# Redesigning a minibinder against a Uma2 family endonuclease

The target is a Uma2 family endonuclease from Cyanophyceae, possibly a single domain of it.

Target sequence: MIATQQPSRFTPQEYLVWEEQQSLRYEYFDGEVFAMTYGTLPHADIALNIASILRGPLRGRCKVRNSDANVGITDEGPFVYPDVSITCDPSYYSGLSCASYNTIEYTCSGRWCNP

Starting binder, 70 residues: MDRILIFIPGVEILVNSDDSREIEEVIEILRRNYPEISGSSEKPIIEVIREEEISEYEEERRSKYRYRLR

A model of the two together, with the target as the first chain:
Amino acid sequence: MIATQQPSRFTPQEYLVWEEQQSLRYEYFDGEVFAMTYGTLPHADIALNIASILRGPLRGRCKVRNSDANVGITDEGPFVYPDVSITCDPSYYSGLSCASYNTIEYTCSGRWCNP
Amino acid sequence: MDRILIFIPGVEILVNSDDSREIEEVIEILRRNYPEISGSSEKPIIEVIREEEISEYEEERRSKYRYRLR
Repeated sequence: MIATQQPSRFTPQEYLVWEEQQSLRYEYFDGEVFAMTYGTLPHADIALNIASILRGPLRGRCKVRNSDANVGITDEGPFVYPDVSITCDPSYYSGLSCASYNTIEYTCSGRWCNP
Repeated sequence: MDRILIFIPGVEILVNSDDSREIEEVIEILRRNYPEISGSSEKPIIEVIREEEISEYEEERRSKYRYRLR
């Protein structure tokens, strides 16, 4: 295997661009990148149950997402994949959620940035 | 925009809301349905981490179980 030519430390922007190209998921903390570990079957079931129980009561007010959503705690990180994320103010700034997915126009315009 | 981390043992839930009533509603729904969610009759353990503490909490939690590329 040929080692990739990555910086010794990632900037937030370098991480977001690099991570989008990976087949695995990585989290970001202060310049360092960490591969995600896999959960157990009971853990996956509990996470799904939580999302399921929350989705009905919160419909129309908050967006409930599974573990595939990259979330930035600040615009400089950390960037994490929570088991469940709930966003109750999705209209605040379309780029905020898109920033977690790298805000190229394709990503924002194709899903939830087109009101 | 406020972010609240809610932790039920083994599962991390992040809530992004400026309204404490929405956060309290999420917590109440989780408590009320805990047996169905967890398959356990034990009392729920719910830990709330406020926005200003989330970055430090996540960094500390993940520093012990990481694979570094560099």

Every structure, contact and binding outcome described here was computed, and none was measured in the laboratory.

## 1. E25D

The first design carried one swap in the binder's helix 1, E25D, and it was computed to be neutral for binding. In the starting design, E25 formed a salt bridge with the target's R61. D25 formed it too, since the swap kept the negative charge and shortened the side chain only slightly. Elsewhere, the binder's Y65 gained a contact with the target's F34. Keeping the charge probably explains why so little changed. The starting design remained the best so far.

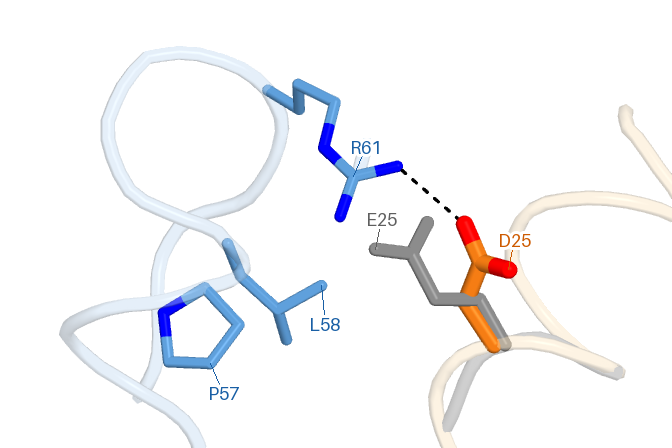
E25D in close-up, with the old side chain in gray, the new one in orange and the target's P57, L58 and R61 in blue. Throughout, dashed lines are the polar contacts of just the one model drawn; the description keeps to bonds found in a majority of the models.

## 2. L30E/R66Q

This design paired L30E in helix 1 with R66Q in the loop near the binder's C-terminus, and the pair was computed to be strongly unfavorable. L30 had rested against the target's I50 and L54; E30 kept only I50. R66 had lain against the target's F34, and Q66 made no lasting contact. The binder's I37 also lost its backbone hydrogen bond to N49, while new contacts by V26, E58 and R61 did not make up the difference. A likely reason is that a charged side chain suits the greasy I50 and L54 poorly, though this design alone cannot separate the two swaps. The starting design was kept.

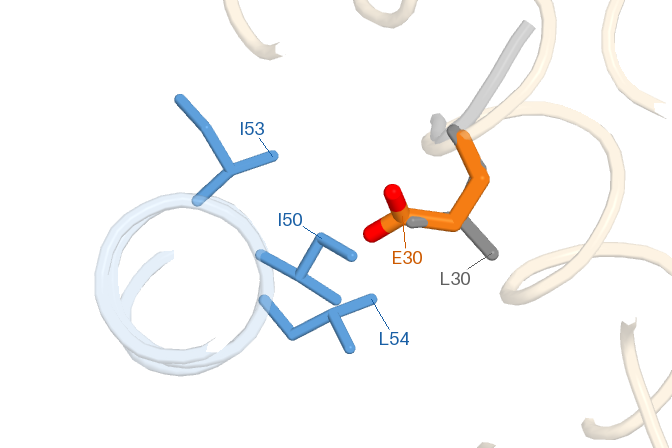
L30E in close-up, with the target's I50, I53 and L54.

## 3. D18A

D18A, in the loop between the binder's strand 2 and helix 1, was computed to make almost no difference. D18 had sat near the target's D89, two negative charges close together. A18 removed that clash of charge but made no steady contact of its own. The repulsion was probably too weak to matter much here. The best design so far was still the starting one.

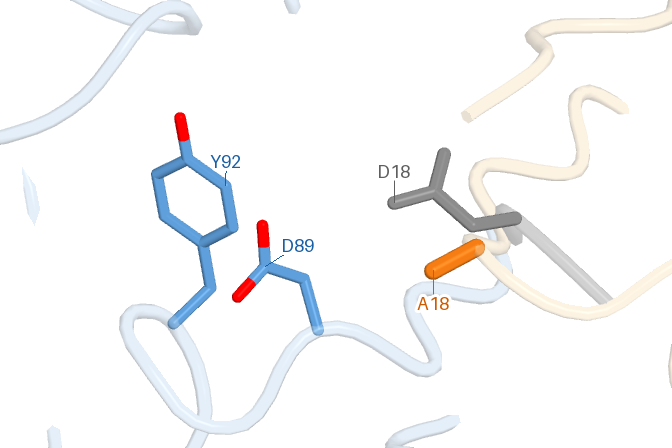
D18A in close-up, with the target's D89 and Y92.

## 4. G10S

In the loop just before strand 2, G10S was computed to be strongly unfavorable. G10 had made a backbone hydrogen bond to the target's H43, and S10 still made it. What changed was the placement of the binder as a whole, which shifted, and I29 picked up a contact with I53. The listed contacts do not account for so large a loss. One possibility is that the loop has little room for any side chain at this point, glycine having none. The swap was not carried forward.

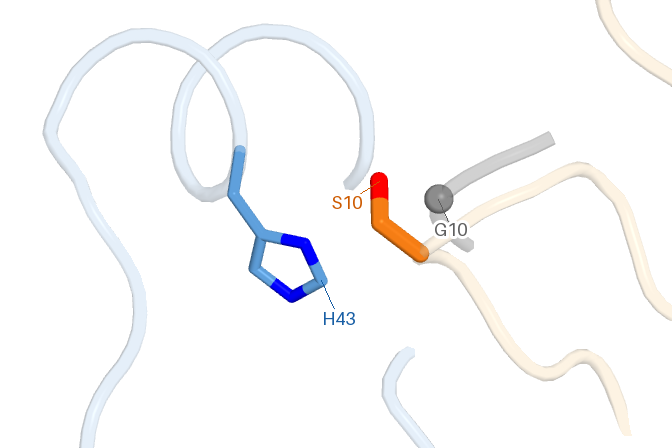
G10S in close-up, with the target's H43.

## 5. E58L

E58L, in the binder's helix 2, was computed to be favorable. E58 had touched only the target's F29, an aromatic residue that offers nothing to pair with a negative charge. L58 kept F29 and reached I73 and V80 as well. The natural inference is that a nonpolar side chain suits this nonpolar patch better than a charged one. E58L became part of the best design so far, and the next design was built on it.

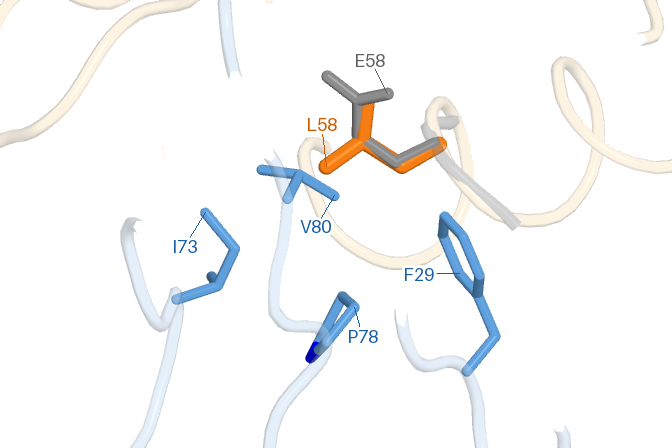
E58L in close-up, with the target's F29, I73, P78 and V80.

## 6. N16R/E59L

Two swaps came together here, N16R in strand 2 and E59L in helix 2, and the pair was computed to be favorable. N16 had made backbone hydrogen bonds with the target's I86 and C88 and had touched T87. R16 kept the backbone bonds but lost T87. E59 had rested against F29; L59 held F29 and added F34. The binder's L14 also gained I73. Leucine's fit with two aromatic residues is a plausible source of the gain, but neither swap was tested alone, so the credit stays shared. Both were carried forward, on top of E58L.

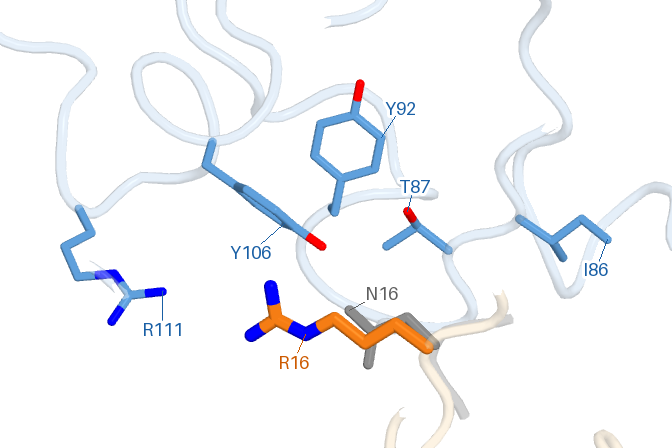
N16R in close-up, with the target's I86, T87, Y92, Y106 and R111.

## 7. E22G/L30F

This design changed helix 1 twice, with E22G and L30F, and was computed to be strongly unfavorable. E22 had rested against the target's C88, and G22 kept only a faint contact there. L30 had lain against I50, as did F30. Away from the swaps, L14 lost I73 and R68 lost E32, while V11, E25 and V26 gained contacts with H43, L58 and I86. The larger, rigid ring of phenylalanine may fit poorly where leucine sat, but glycine can also loosen a helix, and the pair was never split. The best design so far kept E22 and L30.

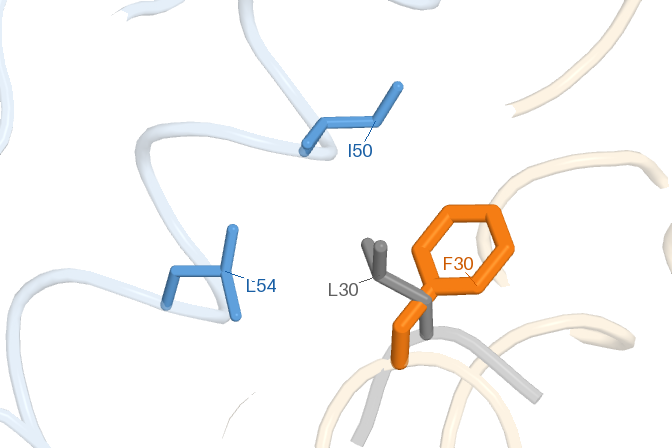
L30F in close-up, with the target's I50 and L54.

## 8. P9A

P9A, in the loop leading to strand 2, was computed to be favorable. P9 had made no steady contact with the target, and A9 added only a light touch on I46. The larger changes lay elsewhere: the binder's I13 and V26 both reached I86, and R62 reached E27, while L58 let go of I73. Alanine is less rigid than proline, so the loop may have settled more easily, though the contacts do not prove it. P9A joined E58L, N16R and E59L in the best design so far.

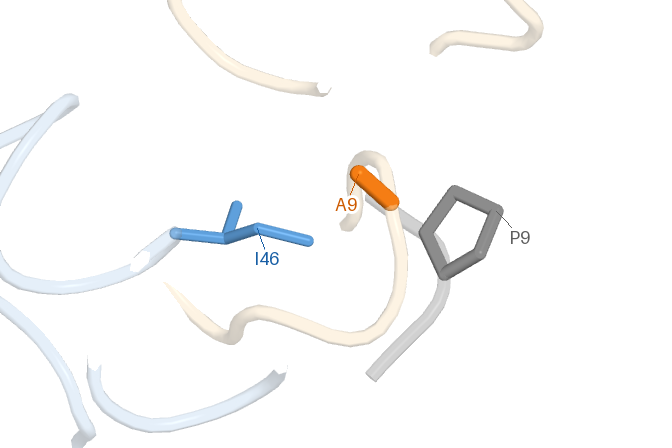
P9A in close-up, with the target's I46.

## 9. Y67H

Y67H, in the loop near the C-terminus, was computed to be about neutral. Y67 had lain against the target's T37, and H67 made no steady contact at all. Losing that contact appeared to cost little, which suggests that it contributed little. The best design so far kept its tyrosine.

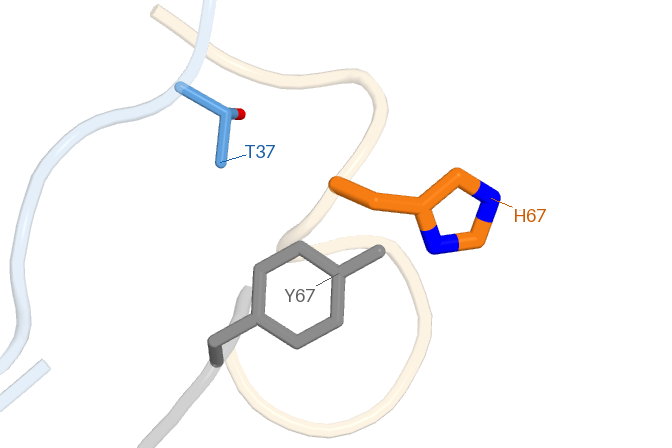
Y67H in close-up, with the target's T37 and the old binder laid onto the new pose.

## 10. E22F/L69E

Helix 1 took E22F and the C-terminal loop took L69E, and together they were computed to be neither better nor worse. E22 had touched only C88; F22 spread over L58, C62, I86 and C88. At the other end, L69 had rested against W18, Y26 and V33 and shared backbone hydrogen bonds with V33, and E69 lost all of this. R16 also gave up its backbone bond with C88. The large aromatic contact at 22 may have offset the losses at 69, but with both swaps present that remains a guess. Neither was carried forward.

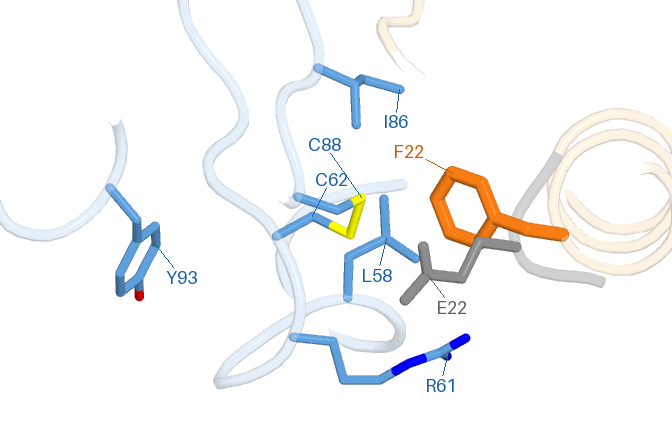
E22F in close-up, with the target's L58, R61, C62, I86, C88 and Y93.

## 11. S63K/Y67V

S63K, in helix 2, came with Y67V in the C-terminal loop, and the outcome was computed to be level with the best design so far. S63 had made no steady contact, whereas K63 lay against the target's F34. Y67 had touched T37, and V67 did not. R16 gained T87 and a salt bridge with E105. None of these additions brought a predicted gain, and the contacts do not say why. The best design so far was unchanged.

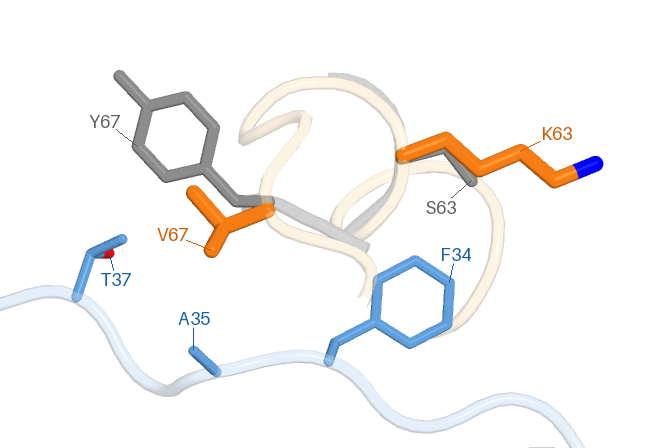
S63K and Y67V in close-up, with the target's F34, A35 and T37.

## 12. Y67R

A third replacement at the same loop position, Y67R, was again computed to be neutral. R67, like histidine and valine before it, lost the contact with the target's T37 and found no steady partner. L58 regained I73, without visible benefit. An aromatic, a nonpolar and a charged side chain had now all failed to move the prediction, which suggests that this position has little influence. Y67 stayed.

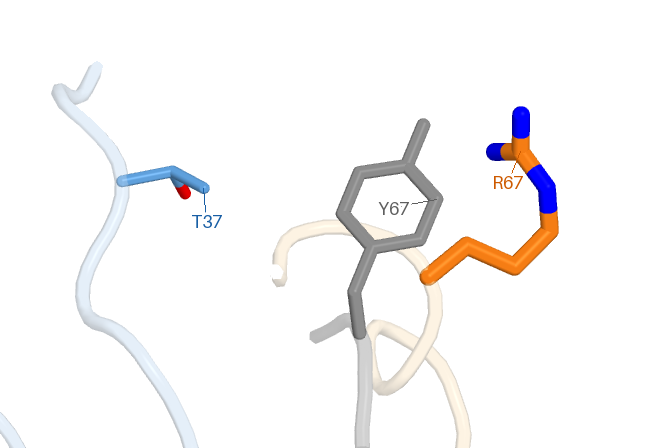
Y67R in close-up, with the target's T37.

## 13. E12K/E22V

E12K in strand 2 and E22V in helix 1 were together computed to leave binding about where it was. E12 had formed backbone hydrogen bonds with the target's D83 and V84, with its own negative charge close to that of D83. K12 kept the backbone bonds and turned the repulsion into a salt bridge. V22 made only light contact with L58, C62 and C88. Meanwhile R62 lost its salt bridge with E27, which may have cancelled the charge gained at 12. Both positions kept their glutamates.

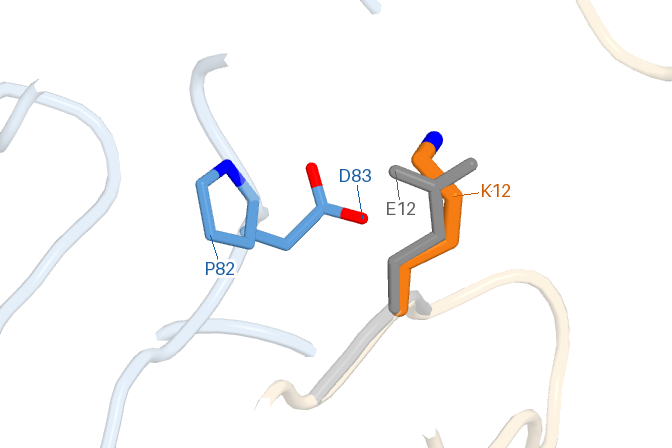
E12K in close-up, with the target's P82 and D83.

## 14. E22F/R66Q

E22F returned, this time with R66Q in the C-terminal loop, and the pair was computed to be neutral. F22 again covered L58, C62, I86 and C88, where E22 had touched only C88. R66 had made a salt bridge with the target's E27 and rested against F34; the uncharged Q66 could not make that salt bridge and left only light contacts around it. Gain and loss may have balanced, though the two were not tested apart. The best design so far stood.

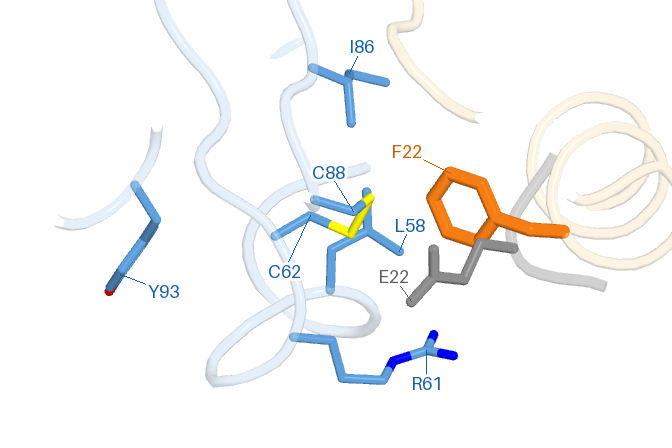
E22F in close-up, with the target's L58, R61, C62, I86, C88 and Y93.

## 15. I54M

I54M, in helix 2, was computed to be neutral. I54 had rested against the target's I73, and so did M54. L58 also gained I73, while R62 lost its contact with E27. Exchanging one nonpolar side chain for another of similar size probably left this part of the interface much as it was. Isoleucine was retained.

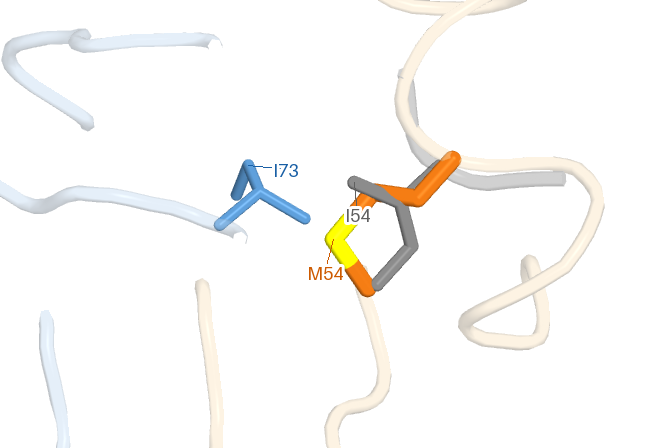
I54M in close-up, with the target's I73.

## 16. R3Q/E12P

The last design joined R3Q in strand 1 to E12P in strand 2, and it was computed to be strongly unfavorable. R3 had only grazed G72 and I73, while Q3 made a side-chain hydrogen bond to the backbone of I73. At position 12, the backbone hydrogen bonds with D83 and V84 disappeared, leaving P12 with faint contacts. Proline's backbone nitrogen carries no hydrogen, so it is poorly suited to strand pairing, and this probably explains much of the loss. Still, the two swaps were not separated.

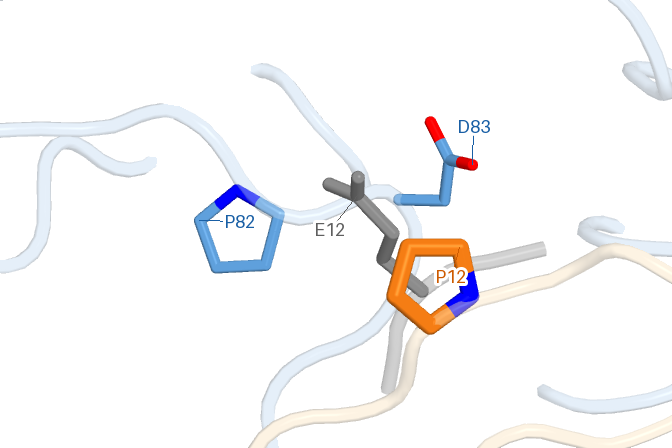
E12P in close-up, with the target's P82 and D83.

The best design overall was therefore the one that carried P9A, N16R, E58L and E59L, and it was computed to be strongly favorable relative to the starting design.

Final binder: MDRILIFIAGVEILVRSDDSREIEEVIEILRRNYPEISGSSEKPIIEVIREEEISEYLLERRSKYRYRLR

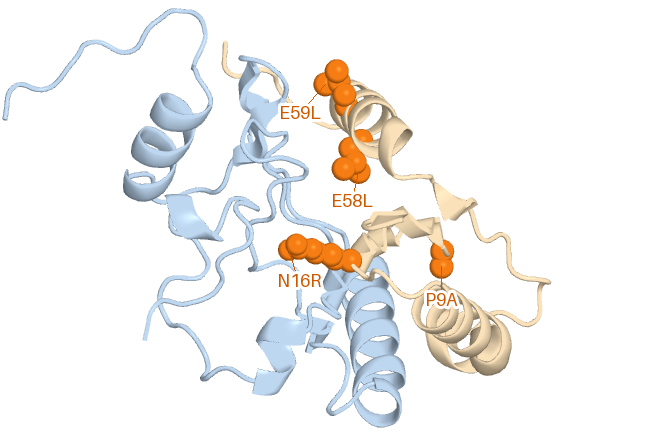
The whole final complex, with the target in pale blue, the binder in pale orange and the side chains that differ from the start as orange spheres.

## What this target wants from a binder

The predictions favor a binder whose strand 2 pairs with the target's strand from D83 to C88. Positions 12, 14 and 16 carry the backbone bonds. Lysine was tolerated at 12 and arginine at 16, but proline at 12 came with a large predicted loss.

Helix 2 should turn nonpolar side chains toward F29, F34, I73 and V80. Leucine at 58 has the clearest support, because it was tested alone; leucine at 59 gained only alongside N16R. At 54, isoleucine and methionine served equally well.

In helix 1, leucine at 30 looks worth keeping against I50, since glutamate and phenylalanine both appeared in strongly unfavorable pairs. A negative charge at 25 suits R61, and either length worked. At 22, phenylalanine and valine brought no net gain in their pairs, despite phenylalanine's broader contact.

The loop before strand 2 favors glycine at 10 and alanine over proline at 9. Position 67 seems free to vary. Losing R66 or L69 was tolerated only alongside E22F, so their own value remains uncertain.

Above all, the predictions advise against placing charge on the greasy surface, a side chain at position 10, or proline in the pairing strand.